# Side-chain mutations in a minibinder against a Ktedonobacter ester cyclase

A binding site made largely of β-strands, with charged side chains scattered among nonpolar ones, poses a chemical problem: a partner must cover the nonpolar surface without stripping water from charges it cannot compensate. The target here, an ester cyclase from Ktedonobacter, presented such a site to a helical minibinder of 77 residues. All structures and outcomes below were computed by a structure prediction model, and none was measured experimentally.

Target sequence: MTTELARGDKDIARQFYERAWNDADESVVDELLAEDFYNHELPDDNGQPHRERYKQAIRDTFTAFPDWKIDVYKIGDEGENVLMRYRCWGTHTGPGMGEPTGKRIEMEGATTVRVANGKIHEFWKRDNSSEAWKKLRSE

Starting binder sequence: SRQEIANEALEKYKSLAREFQKTGDKKYLDQAIKVFNFMIDNKMMPQAWESAKILAKDFSSAVTNDTFYSIADKILA

Predicted starting complex, target first:
Amino acid sequence: MTTELARGDKDIARQFYERAWNDADESVVDELLAEDFYNHELPDDNGQPHRERYKQAIRDTFTAFPDWKIDVYKIGDEGENVLMRYRCWGTHTGPGMGEPTGKRIEMEGATTVRVANGKIHEFWKRDNSSEAWKKLRSE
Amino acid sequence: SRQEIANEALEKYKSLAREFQKTGDKKYLDQAIKVFNFMIDNKMMPQAWESAKILAKDFSSAVTNDTFYSIADKILA
């Protein structure tokens, strides 16, 4: 096996983010997130699996922002952990998140995932999405 | 040994997180960042990565996004 042919942990994390957030590809959740996937950023939930909640987040975002994009511009790994630095943007032209405002938003963040056996098992994120959403409503 | 020093640094980091959880005093965040920088300066990368996870979890009420991004950027440098 060569490194160009093997799907390494960094490639798994990058493919997940790019396919989910550039292509609105919900099937990447079934392909790359483990059945026990745990998103540490979700509040205590109503029992819905975290994978399904992630699919919902993809749908909700692309419903409101049909042109949504992500750029993963730094990536590294240590042990099972992969850290990504990224930026996102989109224009609020779709239904959802209130009446379409026509406003463009931009945000950035950092995400860590834990990858084992070719699957993402855990997810931590820190971004400025709350500030970005506030701009949709206030200006 | 070098490994013992790295483990001691991580245990110090964890201790600072516990003190922050008990007190809410931001001086413990400031001290934790100094311990993180020591780890980076000495290339104690497994410990530095673990400390970043602790930062996000246990210091979440005090750490800003800009501070967290700075930590992440040093890890990725």
């Amino acid at each position: 096996m060569t490194t160009e042919l093997a799907r390494g942990d960094k490639d798994i994390a990058r493919q997940f983010y790019e396919r989910a957030w550039n292509d609105a590809d919900e099937s990447v959740v079934d392909e790359l997130l483990a059945e026990d996937f745990y998103n540490h950023e979700l509040p205590d939930d109503n029992g819905q699996p975290h994978r399904e909640r992630y699919k919902q987040a993809i749908r909700d975002t692309f419903t409101a922002f049909p042109d949504w994009k992500i750029d993963v511009y730094k990536i590294g790994d240590e042990g099972e952990n992969v850290l990504m630095r990224y930026r996102c943007w989109g224009t609020h032209t779709g239904p959802g998140m209130g009446e379409p405002t026509g406003k463009r938003i931009e945000m950035e963040g950092a995400t860590t995932v834990r990858v084992a056996n070719g699957k993402i098992h855990e997810f931590w994120k820190r971004d400025n999405s709350s500030e970005a959403w506030k701009k949709l409503r206030s200006e | 040994s070098r490994q013992e020093i790295a483990n001691e640094a991580l245990e110090k980091y964890k201790s600072l997180a516990r003190e922050f959880q008990k007190t809410g005093d931001k001086k413990y965040l400031d001290q934790a960042i100094k311990v993180f920088n020591f780890m980076i300066d000495n290339k104690m990368m497994p410990q530095a990565w673990e400390s970043a996870k602790i930062l996000a979890k246990d210091f979440s009420s005090a750490v800003t996004n800009d501070t967290f991004y700075s930590i992440a950027d040093k890890i990725l440098a």

The starting design met the target mainly through its third and fourth helices. Each mutant was made from the best design so far and compared with it, and all mutations were in the binder.

## Asparagine 65 to glutamine and phenylalanine 68 to glutamate

Changing asparagine 65 to glutamine and phenylalanine 68 to glutamate, both in helix 4, gave a mutant that ranked lower. Asn65 had hydrogen-bonded to the target's Arg126 and the backbone of its Asp127, while Phe68 had rested against the target's Ala110 and Arg126. Neither replacement kept a stable contact, and the binder docked differently. The loss could not be assigned to either mutation from this pair alone.

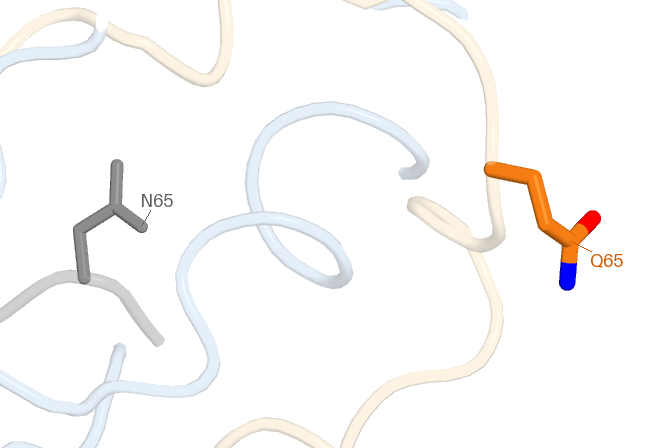
Asparagine 65 to glutamine is shown with the old binder superposed on the new pose, the old side chain gray and the new orange; target residues, blue in the close-ups, are too distant to appear. Throughout, dashed lines are the polar contacts of just the one model drawn; only those that persist from model to model count as bonds in the text.

## Tryptophan 49 to glutamate

Mutating tryptophan 49 to glutamate, in helix 3, caused a large predicted loss. The indole had covered the target's Gly76, Asp77, Glu78, Asn81, Val82 and Leu83, of which glutamate reached only Glu78 and Asn81. New contacts from the binder's Met45 and Lys53 did not compensate. Removing a broad ring and placing a negative charge beside acidic target residues probably both hurt.

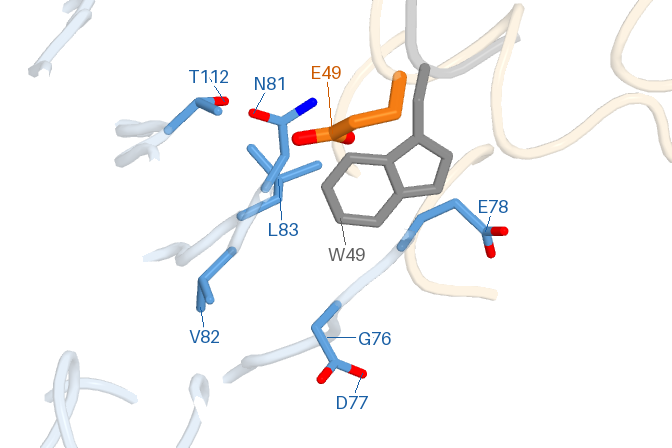
Tryptophan 49 to glutamate is shown with target Gly76, Asp77, Glu78, Asn81 and Leu83.

## Alanine 72 to tryptophan

With alanine 72 changed to tryptophan in helix 4, the binder was far less likely to bind, by the model. Both side chains touched the target's Leu83, so the added bulk found no new partner. Meanwhile the binder's Ile75 lost target Leu83, and its Leu76 lost target Ile75. The ring may have wedged the end of the helix away from the sheet.

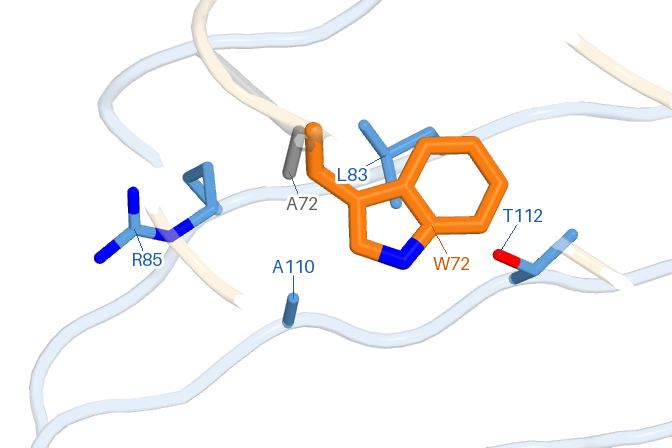
Alanine 72 to tryptophan is shown with target Leu83, Arg85, Ala110 and Thr112.

## Phenylalanine 68 to glutamate

On its own, phenylalanine 68 to glutamate ranked far lower. The contacts with the target's Ala110 and Arg126 disappeared, and the binder again adopted another pose. A carboxylate might have paired with that arginine, but no such pair formed, suggesting that the position needed a ring to cover the alanine and lie along the arginine. This mutation was sufficient to disrupt the interface, leaving the effect of the earlier Gln65 unresolved.

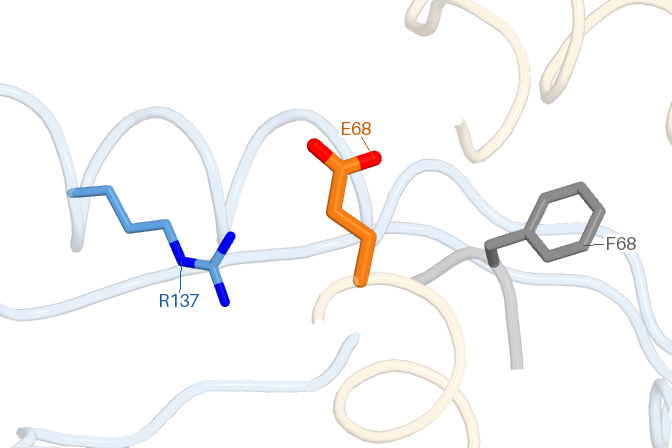
Phenylalanine 68 to glutamate is shown near target Arg137, with the old binder superposed on the new pose.

## Tryptophan 49 to arginine

The tryptophan 49 to arginine mutant was expected to be a much weaker binder. Arginine touched the target's Asp77 and Glu78 but gave up Gly76, Asn81, Val82 and Leu83, while the binder's Lys53 picked up target Thr112. Since both charges fared badly here, lost aromatic coverage was a likelier common cause than electrostatic repulsion.

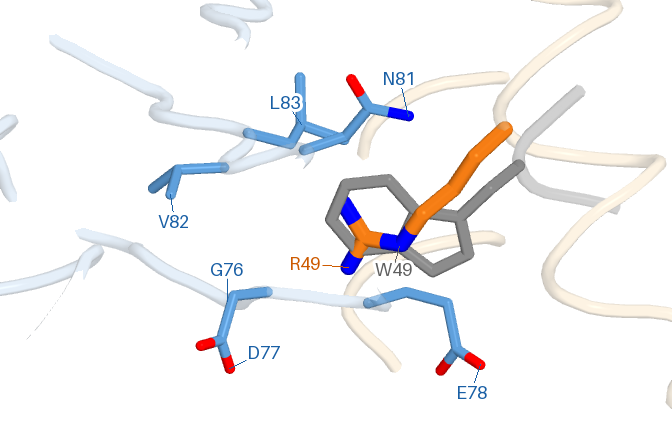
Tryptophan 49 to arginine is shown with target Gly76, Asp77, Glu78, Asn81 and Leu83.

## Tyrosine 69 to histidine

Replacing tyrosine 69 with histidine, in helix 4, left the ranking about level. Tyrosine had lain across the target's Arg85, Glu108, Gly109 and Ala110 and hydrogen-bonded to the Glu108 backbone. Histidine kept that patch except for Ala110 and bonded to the backbone of target Arg126 instead. A smaller flat ring apparently sufficed, and the design carrying Tyr69 was retained.

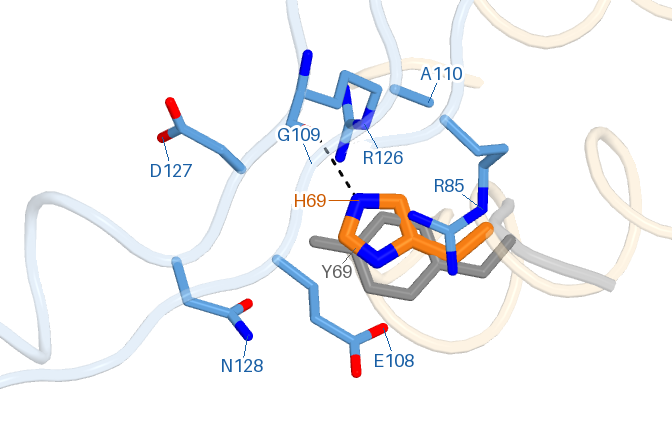
Tyrosine 69 to histidine is shown with target Arg85, Glu108, Gly109, Ala110 and Arg126.

## Alanine 72 to glutamine

A predicted loss followed the mutation of alanine 72 to glutamine. Contact with the target's Leu83 persisted, but the binder's Asn65 lost its hydrogen bond to the target's Asp127 backbone, and Phe68 came off target Ala110. As with tryptophan, a larger side chain disturbed contacts elsewhere on helix 4, consistent with a close approach that left little room.

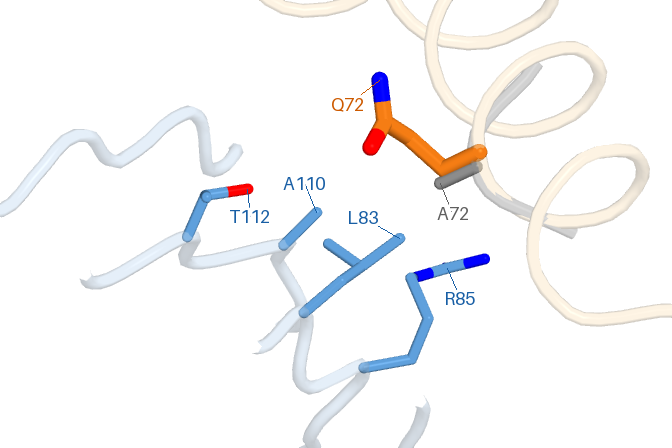
Alanine 72 to glutamine is shown with target Leu83, Arg85, Ala110 and Thr112.

## Tyrosine 69 to phenylalanine

Tyrosine 69 to phenylalanine ranked higher and became the best design so far. The hydrogen bond to the target's Glu108 backbone was lost, yet the ring kept its place against Arg85, Glu108, Gly109 and Ala110 and also reached Asp127. That bond may not have repaid the cost of taking the hydroxyl out of water. Phe69 was carried forward.

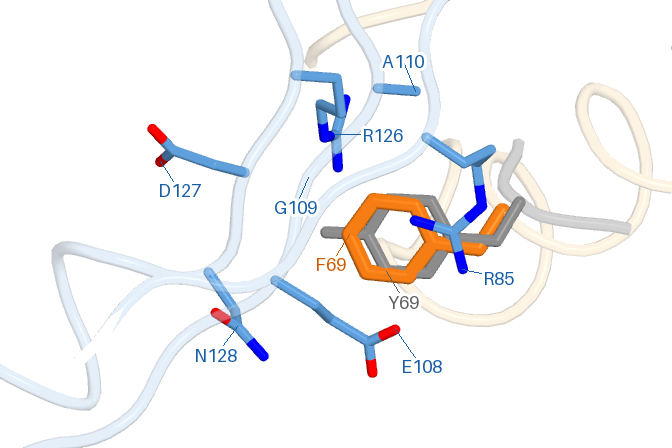
Tyrosine 69 to phenylalanine is shown with target Arg85, Glu108, Gly109, Ala110 and Asp127.

## Phenylalanine 69 to tyrosine and aspartate 73 to proline

Combining phenylalanine 69 to tyrosine with aspartate 73 to proline gave a large predicted loss. The binder shifted to a different pose, in which Tyr69 had no persistent partner and Pro73 only grazed the target's Trp133. Asp73 had formed salt bridges with the target's Lys74 and Arg85. Proline removed that charge and could have distorted helix 4. It was the likelier cause, since tyrosine had suited the original pose, but it was not tested alone.

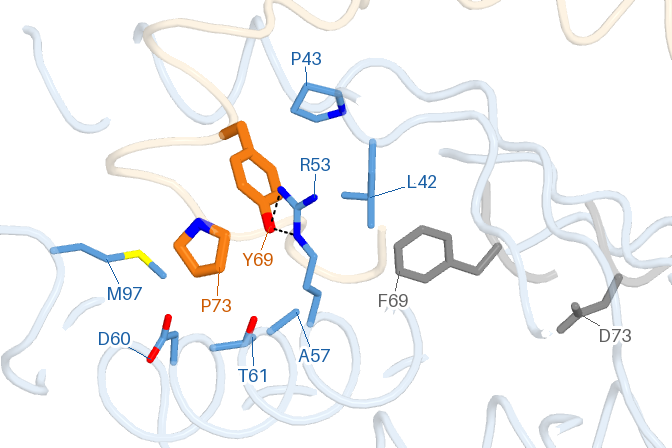
Phenylalanine 69 to tyrosine and aspartate 73 to proline are shown near target Leu42, Pro43, Arg53 and Met97, with the old binder superposed on the new pose.

## Phenylalanine 69 to methionine

Changing phenylalanine 69 to methionine made the design less likely to bind, by the model. Methionine still touched the target's Arg85, Glu108 and Gly109, with a backbone hydrogen bond to Arg85, but no longer reached Ala110 or Asp127. The binder's Ala72 gained contact with target Leu83. In this background, a flexible chain seemed to cover the patch less well than a ring.

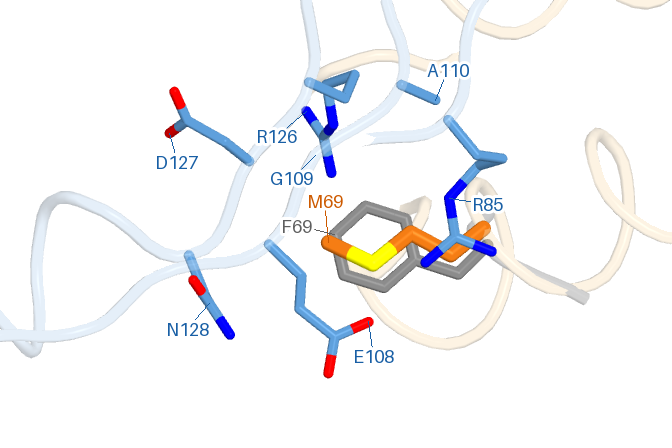
Phenylalanine 69 to methionine is shown with target Arg85, Glu108, Gly109, Ala110 and Asp127.

## Valine 63 to isoleucine

Valine 63 to isoleucine, in the loop before helix 4, made no appreciable predicted difference and was not kept. Both residues hydrogen-bonded to the target's Arg126 through their own backbone, an interaction that an extra side-chain carbon would hardly be expected to alter.

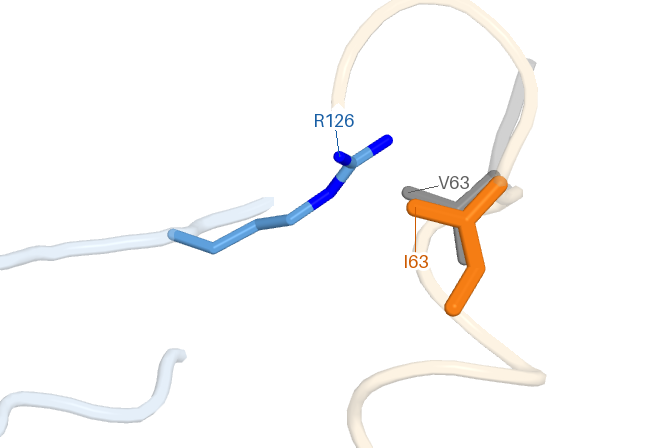
Valine 63 to isoleucine is shown with target Arg126.

## Proline 46 to asparagine

The proline 46 to asparagine mutant, altered in helix 3, was expected to be a weaker binder. Proline had sat against the target's Glu78, which asparagine only brushed. Proline's rigidity may have helped position the helix, but this small change in contact did not clearly explain the loss.

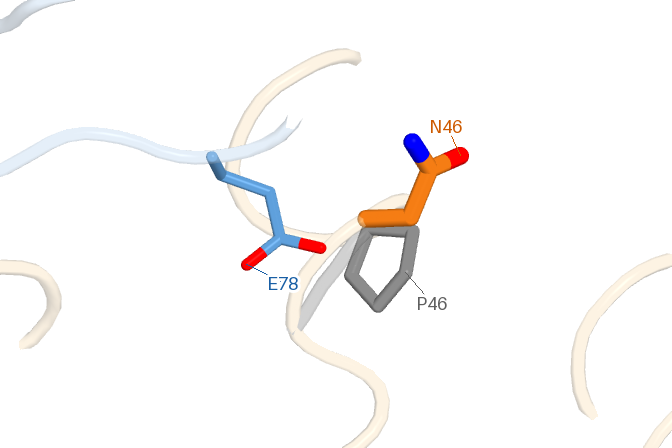
Proline 46 to asparagine is shown with target Glu78.

## Lysine 53 to arginine

With lysine 53 changed to arginine in helix 3, the ranking was essentially unchanged. Either side chain leaned on the target's Trp124, as long cationic residues often do on aromatic rings. The binder's Ala72 also came to touch target Leu83, without evident benefit, and Lys53 stayed.

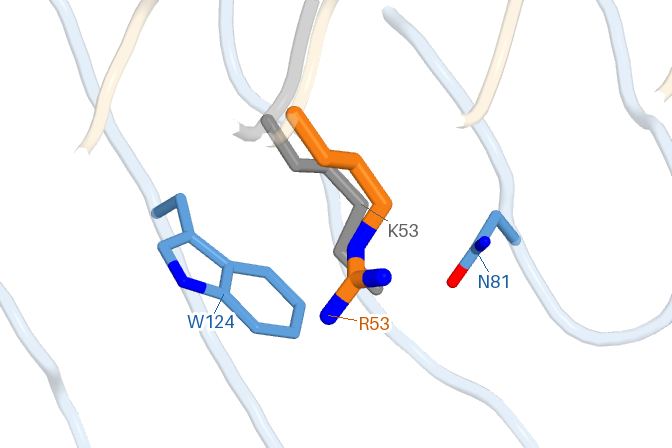
Lysine 53 to arginine is shown with target Asn81 and Trp124.

## Arginine 2 to lysine and alanine 52 to phenylalanine

Together, arginine 2 to lysine and alanine 52 to phenylalanine produced a predicted gain. Position 2, in helix 1, made no lasting contact with the target before or after. In helix 3, Phe52 reached the target's Leu83, which alanine had not. Covering more of that hydrophobic side chain was a plausible explanation, although neither mutation was isolated. Both were carried forward in the best design so far.

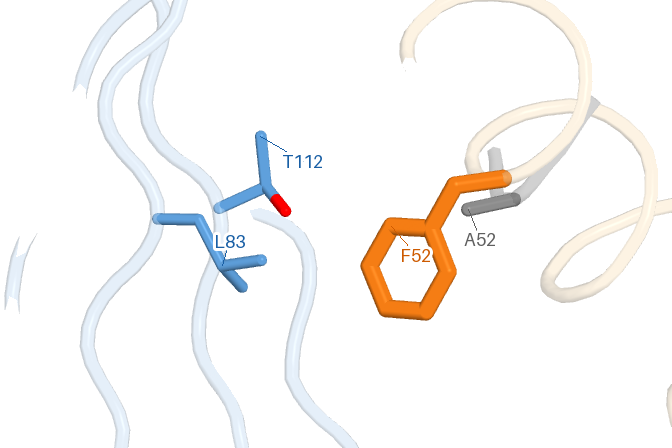
Alanine 52 to phenylalanine is shown with target Leu83 and Thr112.

## Phenylalanine 68 to tyrosine

Phenylalanine 68 to tyrosine ranked about the same and was not adopted. The ring stayed against the target's Ala110 and Arg126, and the hydroxyl found no hydrogen-bonding partner on the target. Set beside the glutamate result, this suggested that the aromatic ring was the important feature.

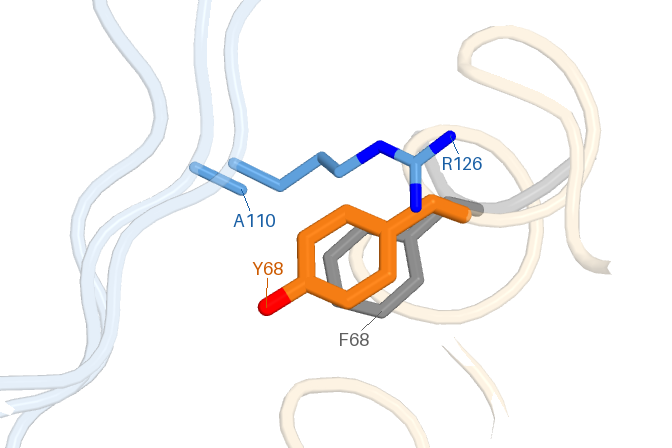
Phenylalanine 68 to tyrosine is shown with target Ala110 and Arg126.

## Proline 46 to lysine and phenylalanine 69 to methionine

Pairing proline 46 to lysine with phenylalanine 69 to methionine brought neither a clear predicted gain nor a loss. Lys46 made only glancing contact with the target's Glu78, and Met69 kept target Arg85, Glu108 and Gly109 while losing Ala110, Arg126 and Asp127. Other contacts rearranged: the binder's Phe52 reached target Thr112, and Ala56 replaced Lys53 against target Trp124. Methionine had ranked lower earlier, so Lys46 or the newer Phe52 background may have offset its cost. Neither mutation was kept.

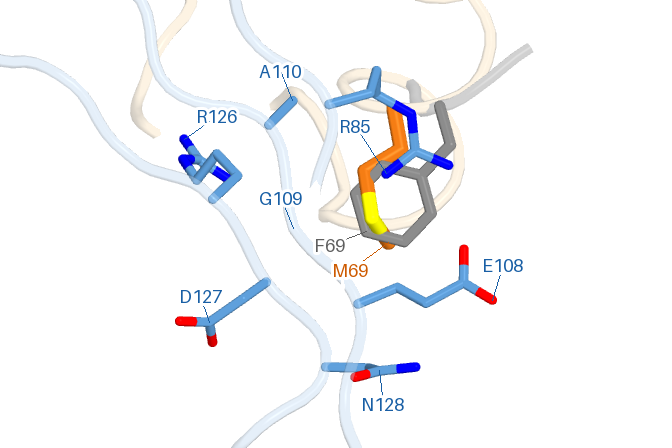
Phenylalanine 69 to methionine is shown with target Arg85, Glu108, Gly109, Ala110, Arg126 and Asp127.

## Tryptophan 49 to tyrosine

Mutating tryptophan 49 to tyrosine made the design more likely to bind, by the model. Tyrosine covered the same target patch apart from Val82 and added a hydrogen bond to the Asp77 backbone. The binder's Glu50 and Lys53 now hydrogen-bonded to target Asn81, and Phe52 reached target Ala110, although Phe69 lost Ala110 and Leu76 lost target Gly76. The smaller ring may have let helix 3 settle closer while preserving aromatic coverage. This mutant became the best design so far.

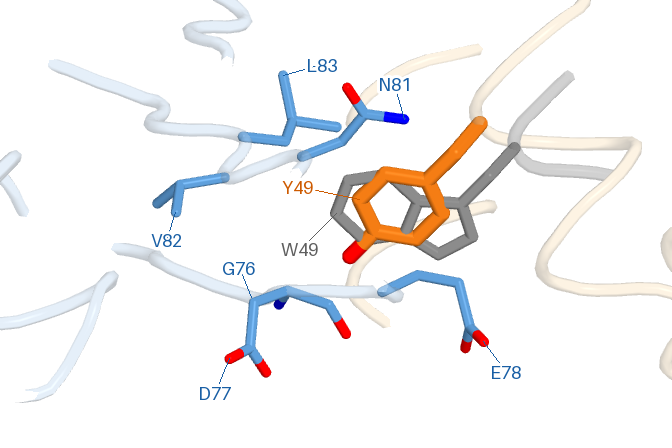
Tryptophan 49 to tyrosine is shown with target Gly76, Asp77, Glu78, Asn81 and Leu83.

## Lysine 53 to leucine and alanine 72 to leucine

The mutant carrying lysine 53 to leucine and alanine 72 to leucine ranked far lower. Lys53 had hydrogen-bonded to the target's Asn81 and lain against Thr112 and Trp124, whereas leucine only skimmed Asn81 and Thr112. Leu72 touched target Leu83 and Ala110 as well as Arg85, which alanine had already contacted. The binder's Phe69 and Leu76 regained their lost contacts, but Glu50 lost target Asn81, Phe52 lost Ala110 and Asn65 lost Asn128. Both the missing polar bonds and crowding at position 72 could have contributed, and neither mutation was kept.

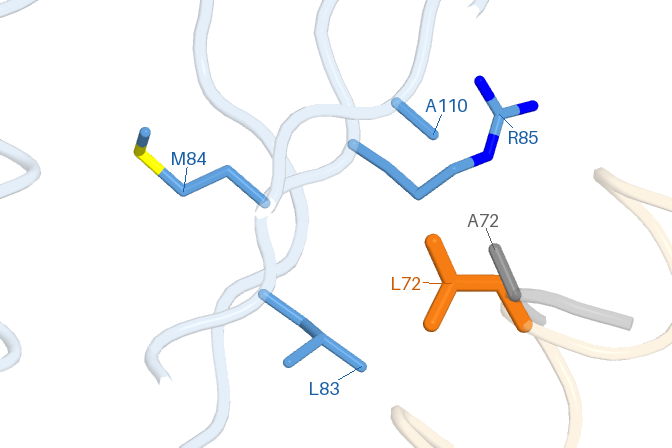
Alanine 72 to leucine is shown with target Leu83, Arg85 and Ala110.

## The final design

The best design overall carried arginine 2 to lysine, tryptophan 49 to tyrosine, alanine 52 to phenylalanine and tyrosine 69 to phenylalanine. It ranked far above the starting design, and its interface was predicted with confidence.

Final binder sequence: SKQEIANEALEKYKSLAREFQKTGDKKYLDQAIKVFNFMIDNKMMPQAYESFKILAKDFSSAVTNDTFFSIADKILA

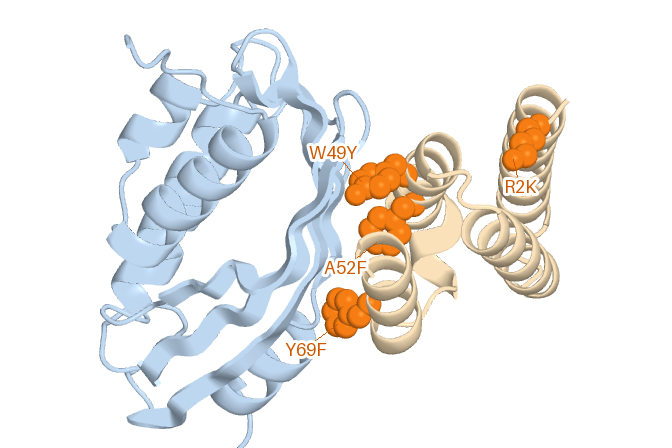
The final complex is shown with the target in pale blue, the binder in pale orange and the side chains that differ from the start as orange spheres.

## What the predictions favored at this site

The predictions favored aromatic side chains spread across the target's sheet. Binder position 49 did best with tyrosine, which covered the target from Gly76 to Glu78 and reached Asn81 and Leu83 while bonding to the backbone. Position 68 accepted phenylalanine or tyrosine against target Ala110 and Arg126. Position 69 did best with phenylalanine over target Arg85, Glu108 and Gly109. Phenylalanine at 52 appeared useful against target Leu83, though it was introduced as part of a pair. The binder's Ile75 and Leu76, never varied, also covered that leucine.

Polar contacts bordered this core: binder Asp73 with target Lys74 and Arg85, binder Glu50 and Lys53 with target Asn81, and binder Asn65 and the backbone of Ser60 and Val63 with target Arg126. Position 53 tolerated either long basic residue beside target Trp124, and position 46 fared better with proline than asparagine.

The predictions disfavored either charge at 49, glutamate at 68 and every enlargement tried at 72, where alanine remained the best choice. Proline at 73 and leucine at 53 also looked worth avoiding, although each was seen only alongside another mutation.